# Fitting a nanobody to the helices and loops of an XRE-family regulator

The chemical problem at this site on the Conexibacter XRE-family transcriptional regulator was how to cover a patchy surface. Nonpolar side chains lay among long, charged arginines, while alanine and glycines offered little to grip beyond the backbone.

Target sequence: MEHGVITITTADRLAFGRAVRELRGRRGMSLSELGRATLVHEGYLGAVERAEVEPTLRTMVRVAGGLGVPLSVLVERYETRRRAADGGGRDGGA

Starting nanobody (VHH): EVQLVESGGGLVQTGGSLRLSCTASGSIISGNTMGWYRQVPGTQYELVAGILVTGLTIYEDSVKGRFTISRDNAKNTLYLQMNSLKPEDTGMYYCAGFLFASKKSSWGQGTQVTVSS

The two are predicted to dock like this:
């Protein structure tokens, strides 16, 4: 990978969607409840969780806000899942 | 039980302004998702403006630049400043919140806004 180049892939959407679902699950929230907490349509949230759409920064901020966590917490869960999907040396070195 | 009470509705001419207030019986305006919804009889409720725990504000496209949501945590009050009102803004306006602790929505009784041409 070239230095400084970041490419969003299907793996990124999957990792993000699963991070959202994980955090929603920790709160015991349905998609309908998350929709009310984020003020985002539950259908769109479902599409985000299933990696059918790439969320905008605005959506990411709304999702974190509705989950009651800093955006950094959501991003950390995404990064952990993304690294696991890469099978990178960090997982192999654990 | 948390109660939400709206006030500030009324009759106003096109181009006028109103300020809606929503006072909560408990200290819930901060820490939860809060919003203003409106309904014309026989239609679905629509979100007009919302404010998330983080302070992020959200507006329906038709009201952007005209309406402003805000909160005063010390007074336990949510506000909606409505400027440049149009006849299509006519409806019953509700204060509502999604309460994280209970995972339930709480709604006020509504306040009528009528904009005459």
């Amino acid at each position: 990978m070239e230095h400084g180049v970041i490419t969003i892939t299907t793996a990124d959407r999957l990792a993000f969607g699963r991070a959202v679902r994980e955090l929603r699950g920790r709160r015991g929230m349905s998609l309908s409840e998350l929709g009310r907490a984020t003020l985002v349509h539950e259908g769109y949230l479902g599409a985000v969780e299933r990696a059918e759409v790439e969320p905008t920064l605005r959506t990411m901020v709304r999702v974190a806000g509705g989950l009651g966590v800093p955006l950094s917490v959501l991003v950390e869960r995404y990064e952990t899942r993304r690294r696991a999907a890469d099978g990178g040396g960090r997982d192999g070195g654990a | 039980e948390v109660q939400l009470v709206e006030s500030g509705g009324g009759l106003v001419q096109t181009g006028g302004s109103l300020r809606l207030s929503c006072t909560a019986s408990g200290s819930i305006i901060s820490g939860n998702t809060m919003g203003w919804y409106r309904q014309v009889p026989g239609t679905q409720y629509e979100l007009v403006a919302g404010i998330l725990v983080t302070g992020l504000t959200i507006y329906e496209d038709s009201v952007k630049g005209r309406f402003t949501i805000s909160r005063d945590n010390a007074k336990n009050t949510l506000y909606l400043q409505m400027n440049s009102l149009k006849p299509e803004d006519t409806g019953m306006y509700y204060c509502a919140g999604f309460l994280f602790a209970s995972k339930k929505s709480s709604w006020g009784q509504g306040t009528q806004v009528t904009v005459s041409s």

All structures and binding effects here were computed, and would need confirming by experiment. Residues are numbered sequentially along each chain, without an antibody numbering scheme.

In the starting model, the binder's CDR2 lay against target Thr38, Leu39 and Arg62. CDR3 covered the region around target Met29, Glu33, Arg36 and Ala37, while CDR1 reached Ala37 and Leu39. Each candidate was made from the best design so far, the incumbent, and compared with it.

## CDR2 and the helix around target Arg62

The first candidate changed binder Thr54 to Asn, at a CDR2 position that only grazed target Gly65. Against the target, this variant was predicted to perform better than the incumbent, and it was carried forward. Asn54 rested on Gly65 and hydrogen-bonded to the backbone of target Val61, suggesting that the amide reached a partner too distant for threonine.

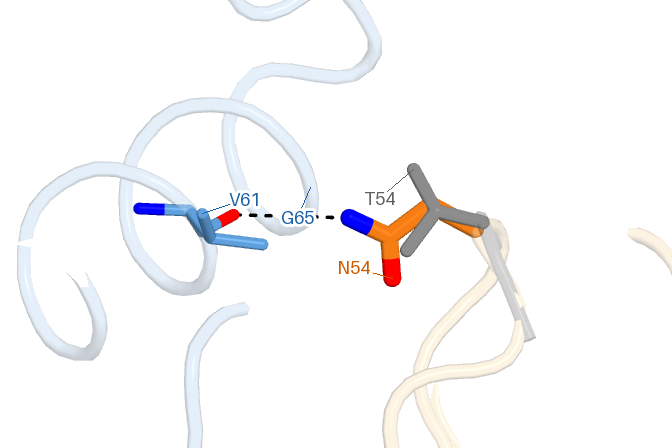
Thr54 to Asn beside target Val61 and Gly65, with the old side chain gray, the new one orange and target residues blue. In every panel, a dashed line is a polar contact in that particular model; some don't hold up in repeat predictions, and the text doesn't count them.

Binder Ile58 to Tyr replaced a CDR2 side chain lying against target Leu39 and Arg62. The mutation was expected to lower affinity and was dropped. Tyr58 kept only Arg62, and binder Asn54 lost its hydrogen bond, although binder Leu52 gained target Gly65. The larger ring may have shifted how the loop sat.

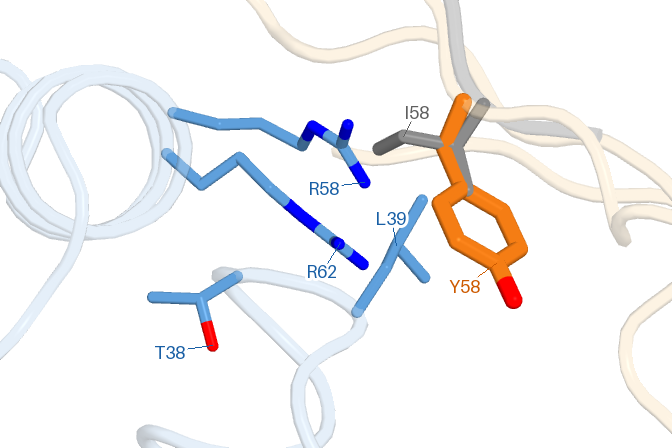
Ile58 to Tyr, with target Thr38, Leu39, Arg58 and Arg62.

Next came binder Ile28 to Pro, Leu56 to Thr, Ile58 to Val and Phe100 to Leu. Ile28 had no stable contact, Leu56 touched target Arg62, Ile58 touched Leu39 and Arg62, and Phe100 covered Ala37 and Gly66. With this combination, predicted binding got better, and all four mutations were kept.

Pro28 stayed off the interface, Thr56 met target Val61, Val58 retained Arg62, and Leu100 brushed Arg27, Ala37 and the stretch from Gly65 to Gly68. Binder Lys103 gained target Met29, while binder Asn54 lost its hydrogen bond. Smaller side chains may have let the loops settle more comfortably, but no single mutation could be credited.

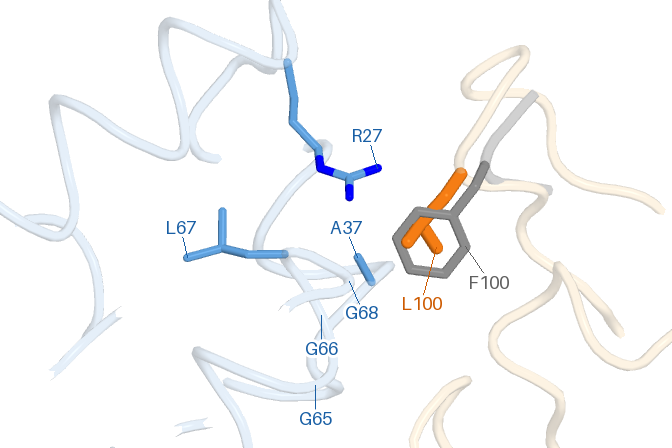
Phe100 to Leu, with target Arg27, Ala37 and Gly65 through Gly68.

## CDR3 over target Met29 and Arg36

Binder Phe98 to Val removed a CDR3 ring that spanned target Met29, Glu33, Arg36 and Ala37. As far as modelled binding went, this was severely detrimental, and phenylalanine stayed. Val98 reached only Arg36. A broad ring can cover both an alanine and the carbon stems of nearby charged residues, which valine was probably too short to do.

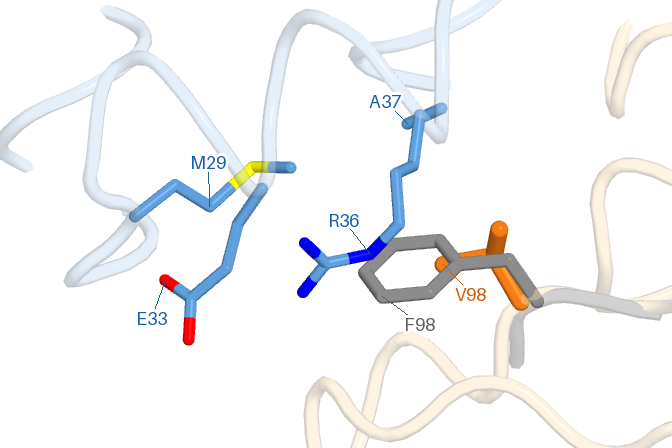
Phe98 to Val, with target Met29, Glu33, Arg36 and Ala37.

Binder Lys103 to Leu was paired with Ser105 to Thr. The lysine hydrogen-bonded to the backbone of target Gly28 and lay along Met29 and Glu33, while the serine skimmed Arg36. The bottom line was predicted binding about unchanged, so the incumbent remained. Leu103 kept the packing without the hydrogen bond, and Thr105 bonded to Arg36. Either the changes offset each other or neither mattered much.

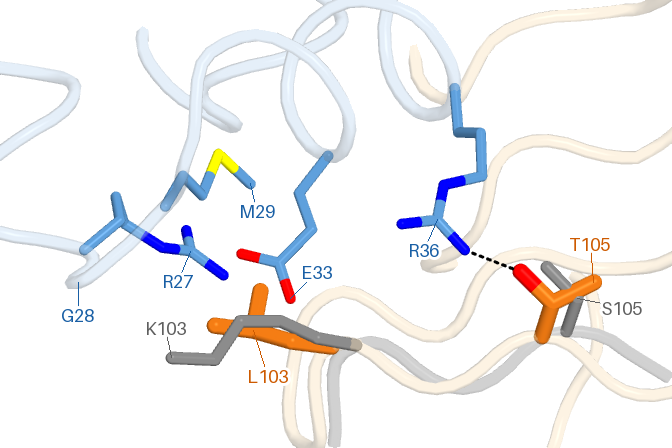
Lys103 to Leu and Ser105 to Thr, with target Gly28, Met29, Glu33 and Arg36.

## The CDR2 and CDR3 flanks

Binder Thr56 to Asn altered the residue resting on target Val61. This candidate was predicted to perform worse than the incumbent and was set aside. Asn56 still touched Val61, and binder Leu100 gained target Met29, so the contacts did not explain the decline.

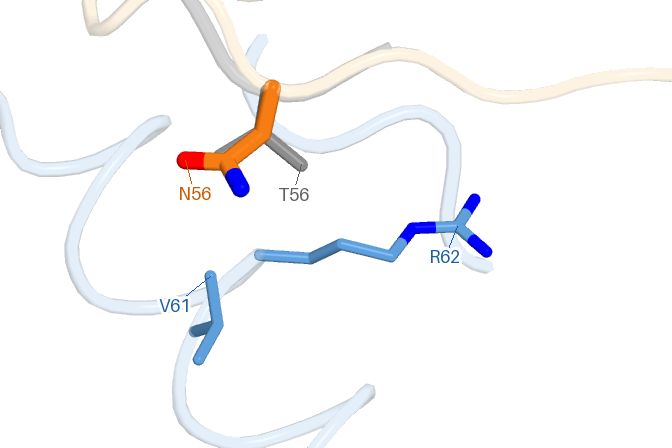
Thr56 to Asn, with target Val61 and Arg62.

Another candidate combined binder Leu52 to Phe, Val53 to Pro, Val58 to Pro and Phe98 to Gln. Leu52 touched target Thr38, Leu39, Arg62 and Gly65; Val53 grazed Gly65; Val58 met Arg62; and Phe98 covered its patch around Ala37. The set was expected to lower affinity sharply and was discarded. No reliable bound arrangement emerged. The prolines may have distorted CDR2, or glutamine may have been a poor substitute for the ring.

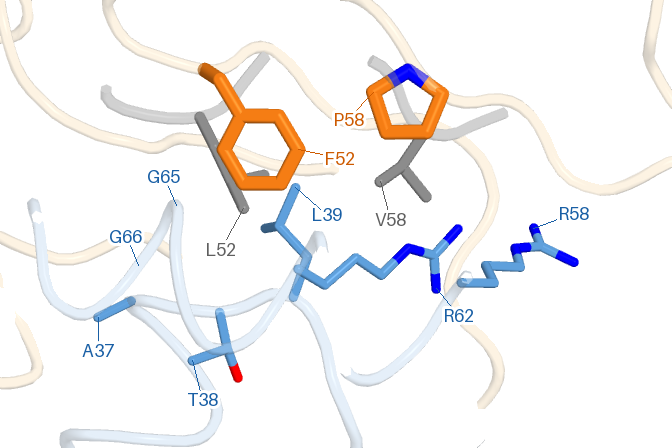
Leu52 to Phe and Val58 to Pro, with target Thr38, Leu39, Arg62 and Gly65.

Binder Leu99 to Asp was then tried with Lys103 to Leu. Leu99 had no lasting target contact, whereas Lys103 engaged target Met29, Glu33 and the Gly28 backbone. When it came to this pair, computed binding improved, and both mutations entered the incumbent.

Asp99 made no stable contact either, and Leu103 lay against Met29 and Glu33. Because Leu103 had already appeared in a neutral pair, an indirect benefit from Asp99 was plausible, perhaps from placing a charge toward solvent. Neither mutation was tested alone, however, and the contacts left the gain unexplained.

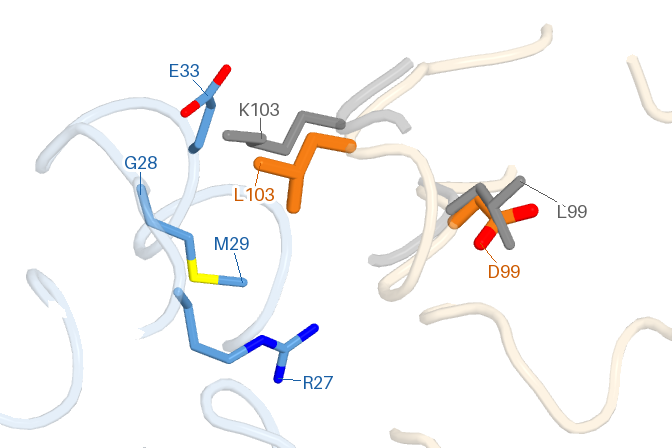
Lys103 to Leu and Leu99 to Asp, with target Arg27, Gly28, Met29 and Glu33.

Binder Thr57 to Arg, Phe98 to Tyr, Leu103 to Val and Ser105 to Trp came together. Thr57's backbone hydrogen-bonded to target Arg58, Phe98 covered Glu33, Arg36 and Ala37, Leu103 touched Met29 and Glu33, and Ser105 bonded to Arg36. For predicted binding, the set was highly detrimental and was rejected. The complex could not be modelled with confidence. Extra positive charge near Arg58 and a bulky indole near Arg36 were both possible causes.

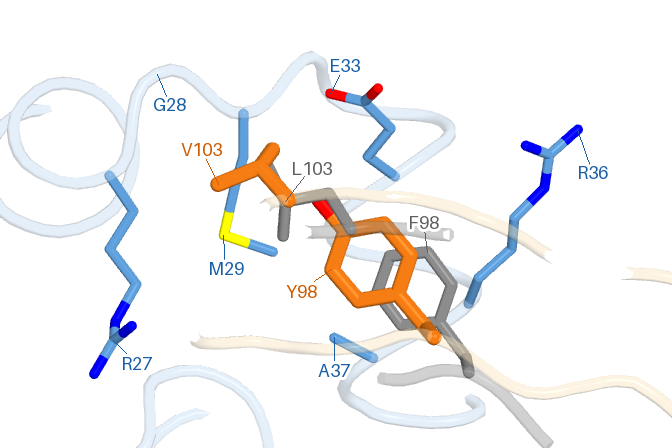
Phe98 to Tyr and Leu103 to Val, with target Met29, Glu33, Arg36 and Ala37.

## Around target Ala37 and Leu39

Binder Gly50 to Leu and Thr57 to Leu changed a glycine lightly touching target Leu39 and the residue whose backbone bonded to Arg58. The predicted result was much poorer binding, and neither was kept. The nanobody had no convincing placement, possibly because a side chain at position 50 took up room that Leu39 needed.

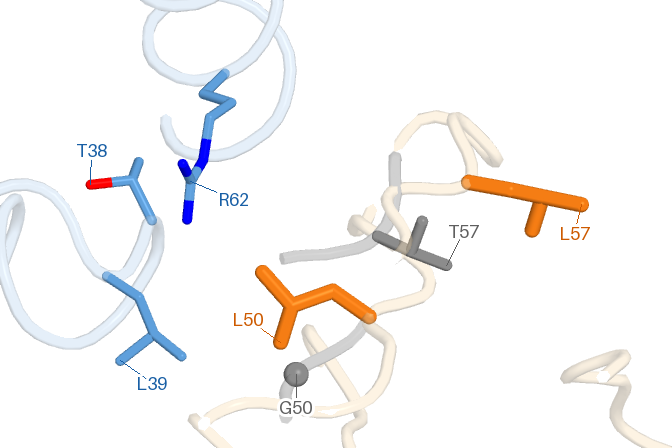
Gly50 to Leu and Thr57 to Leu, with target Thr38, Leu39 and Arg62.

In CDR1, binder Thr33 to Leu accompanied Met34 to Tyr. Thr33 hydrogen-bonded to the backbone of target Ala37 and nestled against Ala37 and Leu39, while Met34 just reached Leu39. The variant was predicted to perform far worse than the incumbent, which stayed. Its binding geometry was unresolved. Leucine lacks threonine's hydroxyl, a likely cost, though the tyrosine could also have disturbed the nanobody's own packing.

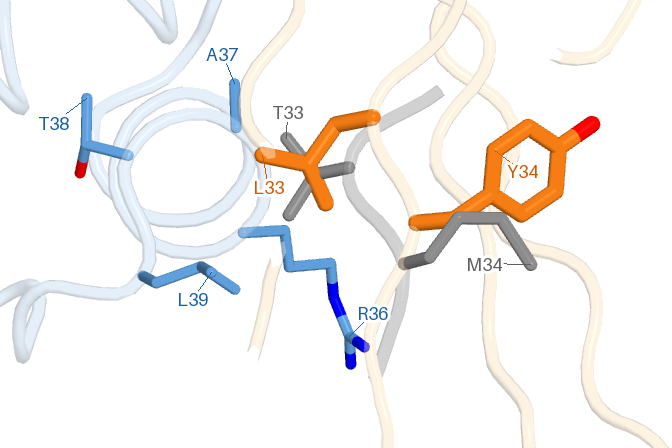
Thr33 to Leu and Met34 to Tyr, with target Arg36 through Leu39.

Binder Leu52 to Ser and Val58 to Glu replaced two residues leaning on target Arg62, with Leu52 also covering Thr38 and Leu39. The pair was expected to reduce affinity greatly and was dropped. No dependable complex formed in the model. Although glutamate can pair with arginine, this patch seemed to favor nonpolar cover.

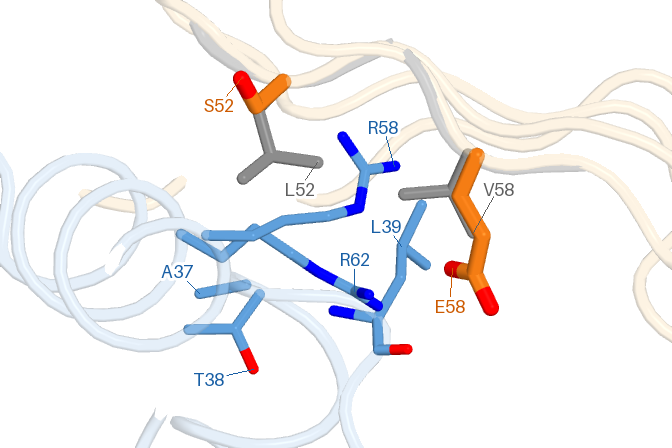
Leu52 to Ser and Val58 to Glu, overlaid on the earlier design's pose, with target Thr38, Leu39, Arg58 and Arg62.

## Across the binding face

The next mutations were binder Asn54 to Ser, Val58 to Leu, Phe98 to Tyr and Leu100 to Val. In this incumbent, Asn54 touched target Gly65 and again bonded to the Val61 backbone. Val58 met Arg62, Phe98 covered Glu33, Arg36 and Ala37, and Leu100 touched Ala37 while its backbone bonded to Arg27. Here, modelled binding got much worse, and the incumbent held.

Ser54, Tyr98 and Val100 preserved the packing partners, and Leu58 added target Leu39. However, the hydrogen bonds from binder positions 54 and 105 disappeared. Those losses may have contributed, although the responsible mutation could not be singled out.

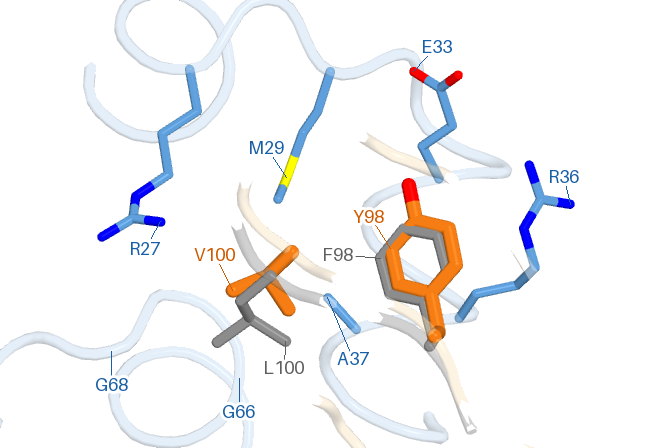
Phe98 to Tyr and Leu100 to Val, with target Arg27, Glu33, Arg36 and Ala37.

Binder Thr33 to Lys, Ile51 to Leu, Leu100 to Trp and Leu103 to Ala followed. Thr33 engaged target Ala37 and Leu39, Ile51 grazed Leu39, Leu100 met Arg27 and Ala37, and Leu103 covered Met29 and Glu33. In terms of expected binding, the combination was strongly detrimental and went no further. The model gave no trustworthy orientation. Lysine and tryptophan might both have crowded Ala37.

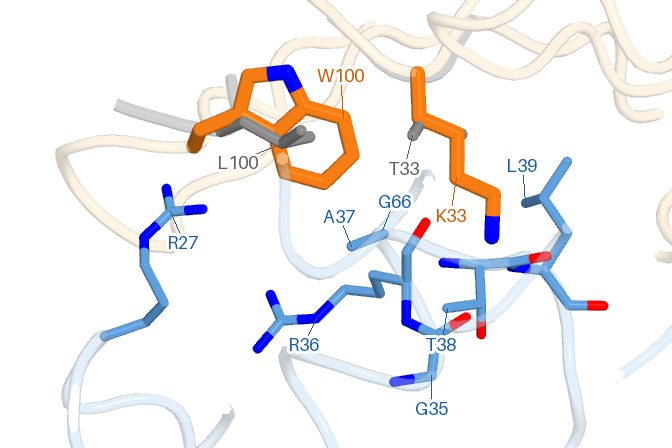
Leu100 to Trp and Thr33 to Lys, overlaid on the earlier design's pose, with target Arg27, Ala37 and Leu39.

Binder Leu52 to Val and Phe98 to Ile altered both flanks: the leucine lay on target Thr38, Leu39 and Arg62, and the ring on Glu33, Arg36 and Ala37. The upshot was poorer predicted binding, so neither was adopted. Val52 traded Arg62 for Gly65, while Ile98 kept the ring's partners. These smaller, beta-branched side chains probably filled the space less well.

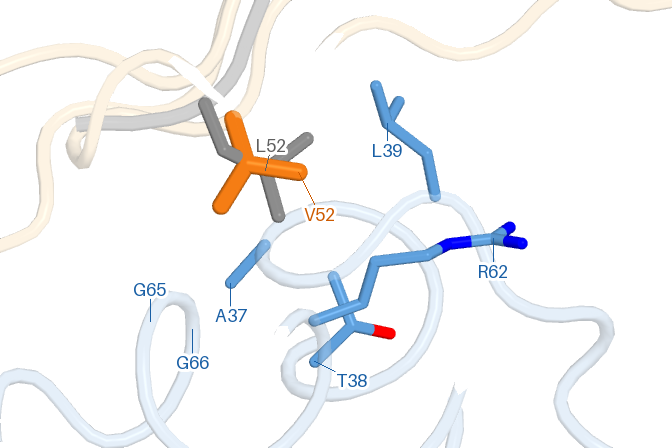
Leu52 to Val, with target Thr38, Leu39, Arg62 and Gly65.

Another candidate carried binder Leu52 to Phe, Thr56 to Ser, Phe98 to Met and Ser105 to Phe. Leu52 and Phe98 held the patches just described, Thr56 skimmed target Val61 and Arg62, and Ser105 bonded to Arg36. It was computed to bind far worse than the incumbent and was discarded.

Phe52 and Met98 kept the same partners, but Ser56 lost contact, Phe105 lay against Arg36 without the hydrogen bond, and binder Asn54 no longer rested on target Gly65. Several small losses may have added up.

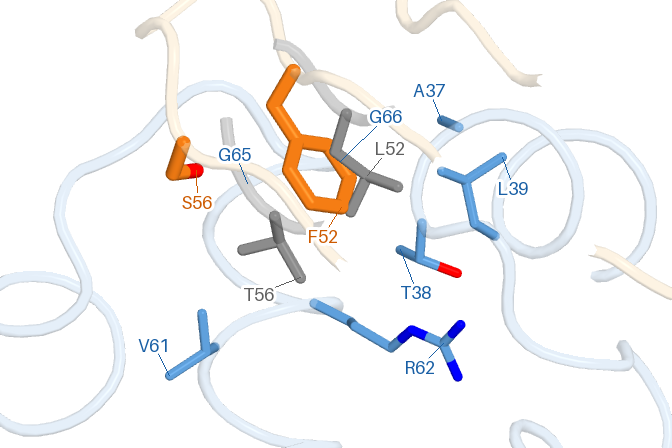
Leu52 to Phe and Thr56 to Ser, with target Thr38, Leu39, Val61 and Arg62.

Binder Thr33 to Val and Gly50 to Lys changed two neighbors of target Leu39, with the threonine also bonding to the Ala37 backbone. They were expected to weaken affinity substantially and were not retained. No bound position could be assigned reliably. Valine has threonine's shape without its hydroxyl, and lysine adds bulk and charge, so either could have been responsible.

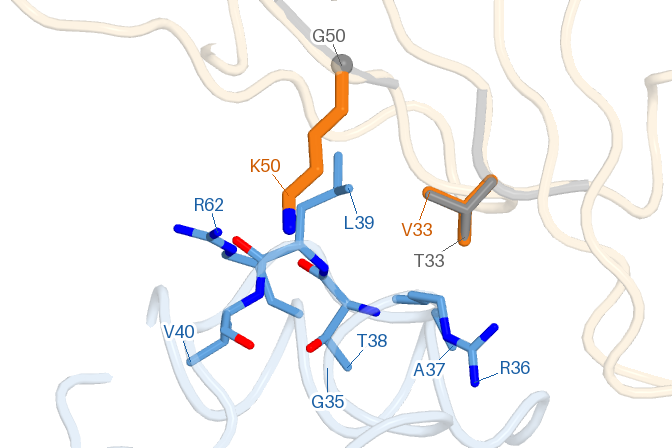
Thr33 to Val and Gly50 to Lys, overlaid on the earlier design's pose, with target Ala37, Thr38 and Leu39.

Binder Leu100 to Asp was tested alone. The leucine touched target Ala37, and its backbone hydrogen-bonded to Arg27. With this mutation, predicted binding got far worse, so leucine stayed. Asp100 kept the backbone bond but lost Ala37, and binder Lys64 came close to the similarly charged target Arg58. A carboxylate is costly to strip of water, and it apparently found no compensating salt bridge despite the nearby arginine.

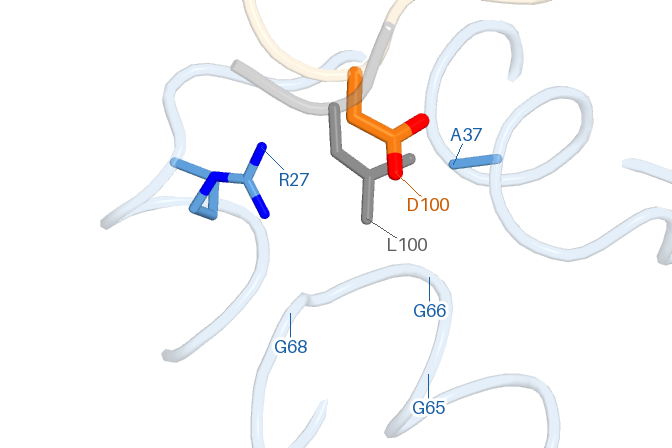
Leu100 to Asp, with target Arg27, Ala37, Gly65, Gly66 and Gly68.

Binder Leu52 to Ile, Asn54 to Phe, Thr56 to Leu and Leu103 to Pro were combined. Leu52 touched target Thr38, Leu39 and Arg62; Asn54 engaged Val61 and Gly65; Thr56 brushed Val61 and Arg62; and Leu103 covered Met29 and Glu33. As far as predicted binding went, the set was very detrimental and was rejected.

Ile52 lost Thr38, Phe54 made no stable contact, Leu56 met Arg62, and Pro103 lost Glu33. Binder Phe98 gained target Met29, and Leu100 moved from Ala37 to Gly66. The added hydrophobicity apparently could not make up for the lost hydrogen bond and altered fit.

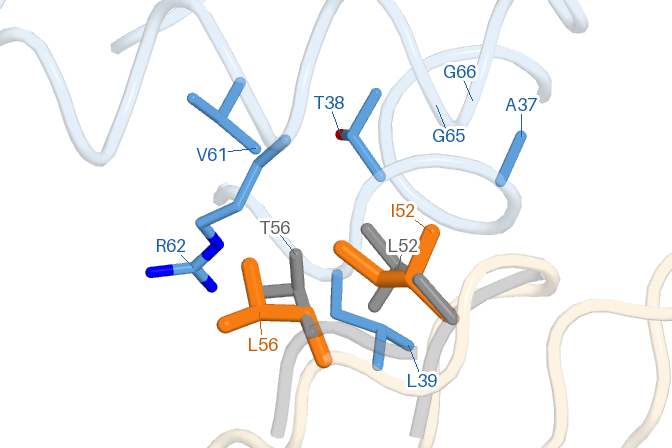
Leu52 to Ile and Thr56 to Leu, with target Thr38, Leu39, Val61 and Arg62.

## The whole interface

The best design was the candidate that introduced Leu99 to Asp and Lys103 to Leu. It inherited Ile28 to Pro, Thr54 to Asn, Leu56 to Thr, Ile58 to Val and Phe100 to Leu. It was predicted to bind far better than the starting nanobody, with a confidently modelled interface.

Final sequence: EVQLVESGGGLVQTGGSLRLSCTASGSPISGNTMGWYRQVPGTQYELVAGILVNGTTVYEDSVKGRFTISRDNAKNTLYLQMNSLKPEDTGMYYCAGFDLASLKSSWGQGTQVTVSS

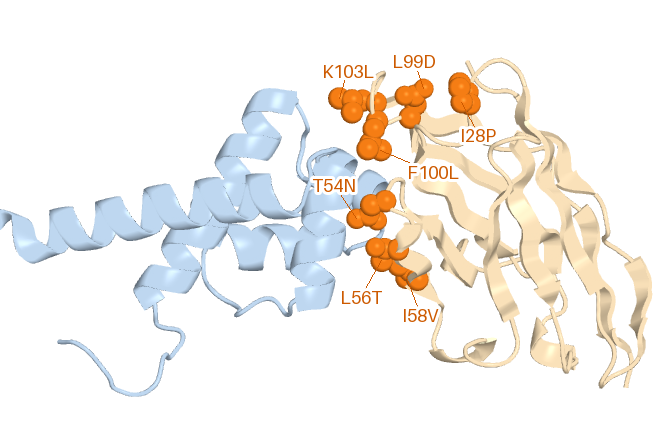
The final complex, with the target pale blue, the binder pale orange and side chains that differ from the start as orange spheres.

The predictions favored moderately sized nonpolar side chains over most of this site. Binder Leu47, Leu52 and Val58 together covered target Thr38, Leu39 and Arg62, while Leu100 met Ala37 and Leu103 lay on Met29 and Glu33. The place for an aromatic ring was binder position 98, where phenylalanine spanned target Glu33, Arg36 and Ala37.

They also favored small polar residues that could reach a specific partner: binder Thr33 for the target's Ala37 backbone, Asn54 for its Val61 backbone and Ser105 for Arg36. The binder's own backbone at positions 57 and 100 added bonds to target Arg58 and Arg27.

The clearest things to avoid, each tested alone in the binder, were valine at 98 and aspartate at 100, followed by tyrosine at 58 and asparagine at 56. Combined mutations argued less directly against enlarging Gly50, replacing Thr33 or Leu52, and putting a large ring at 105. Despite the target's arginines, the models preferred close nonpolar packing and neutral hydrogen bonds to the acidic side chains tried at the interface.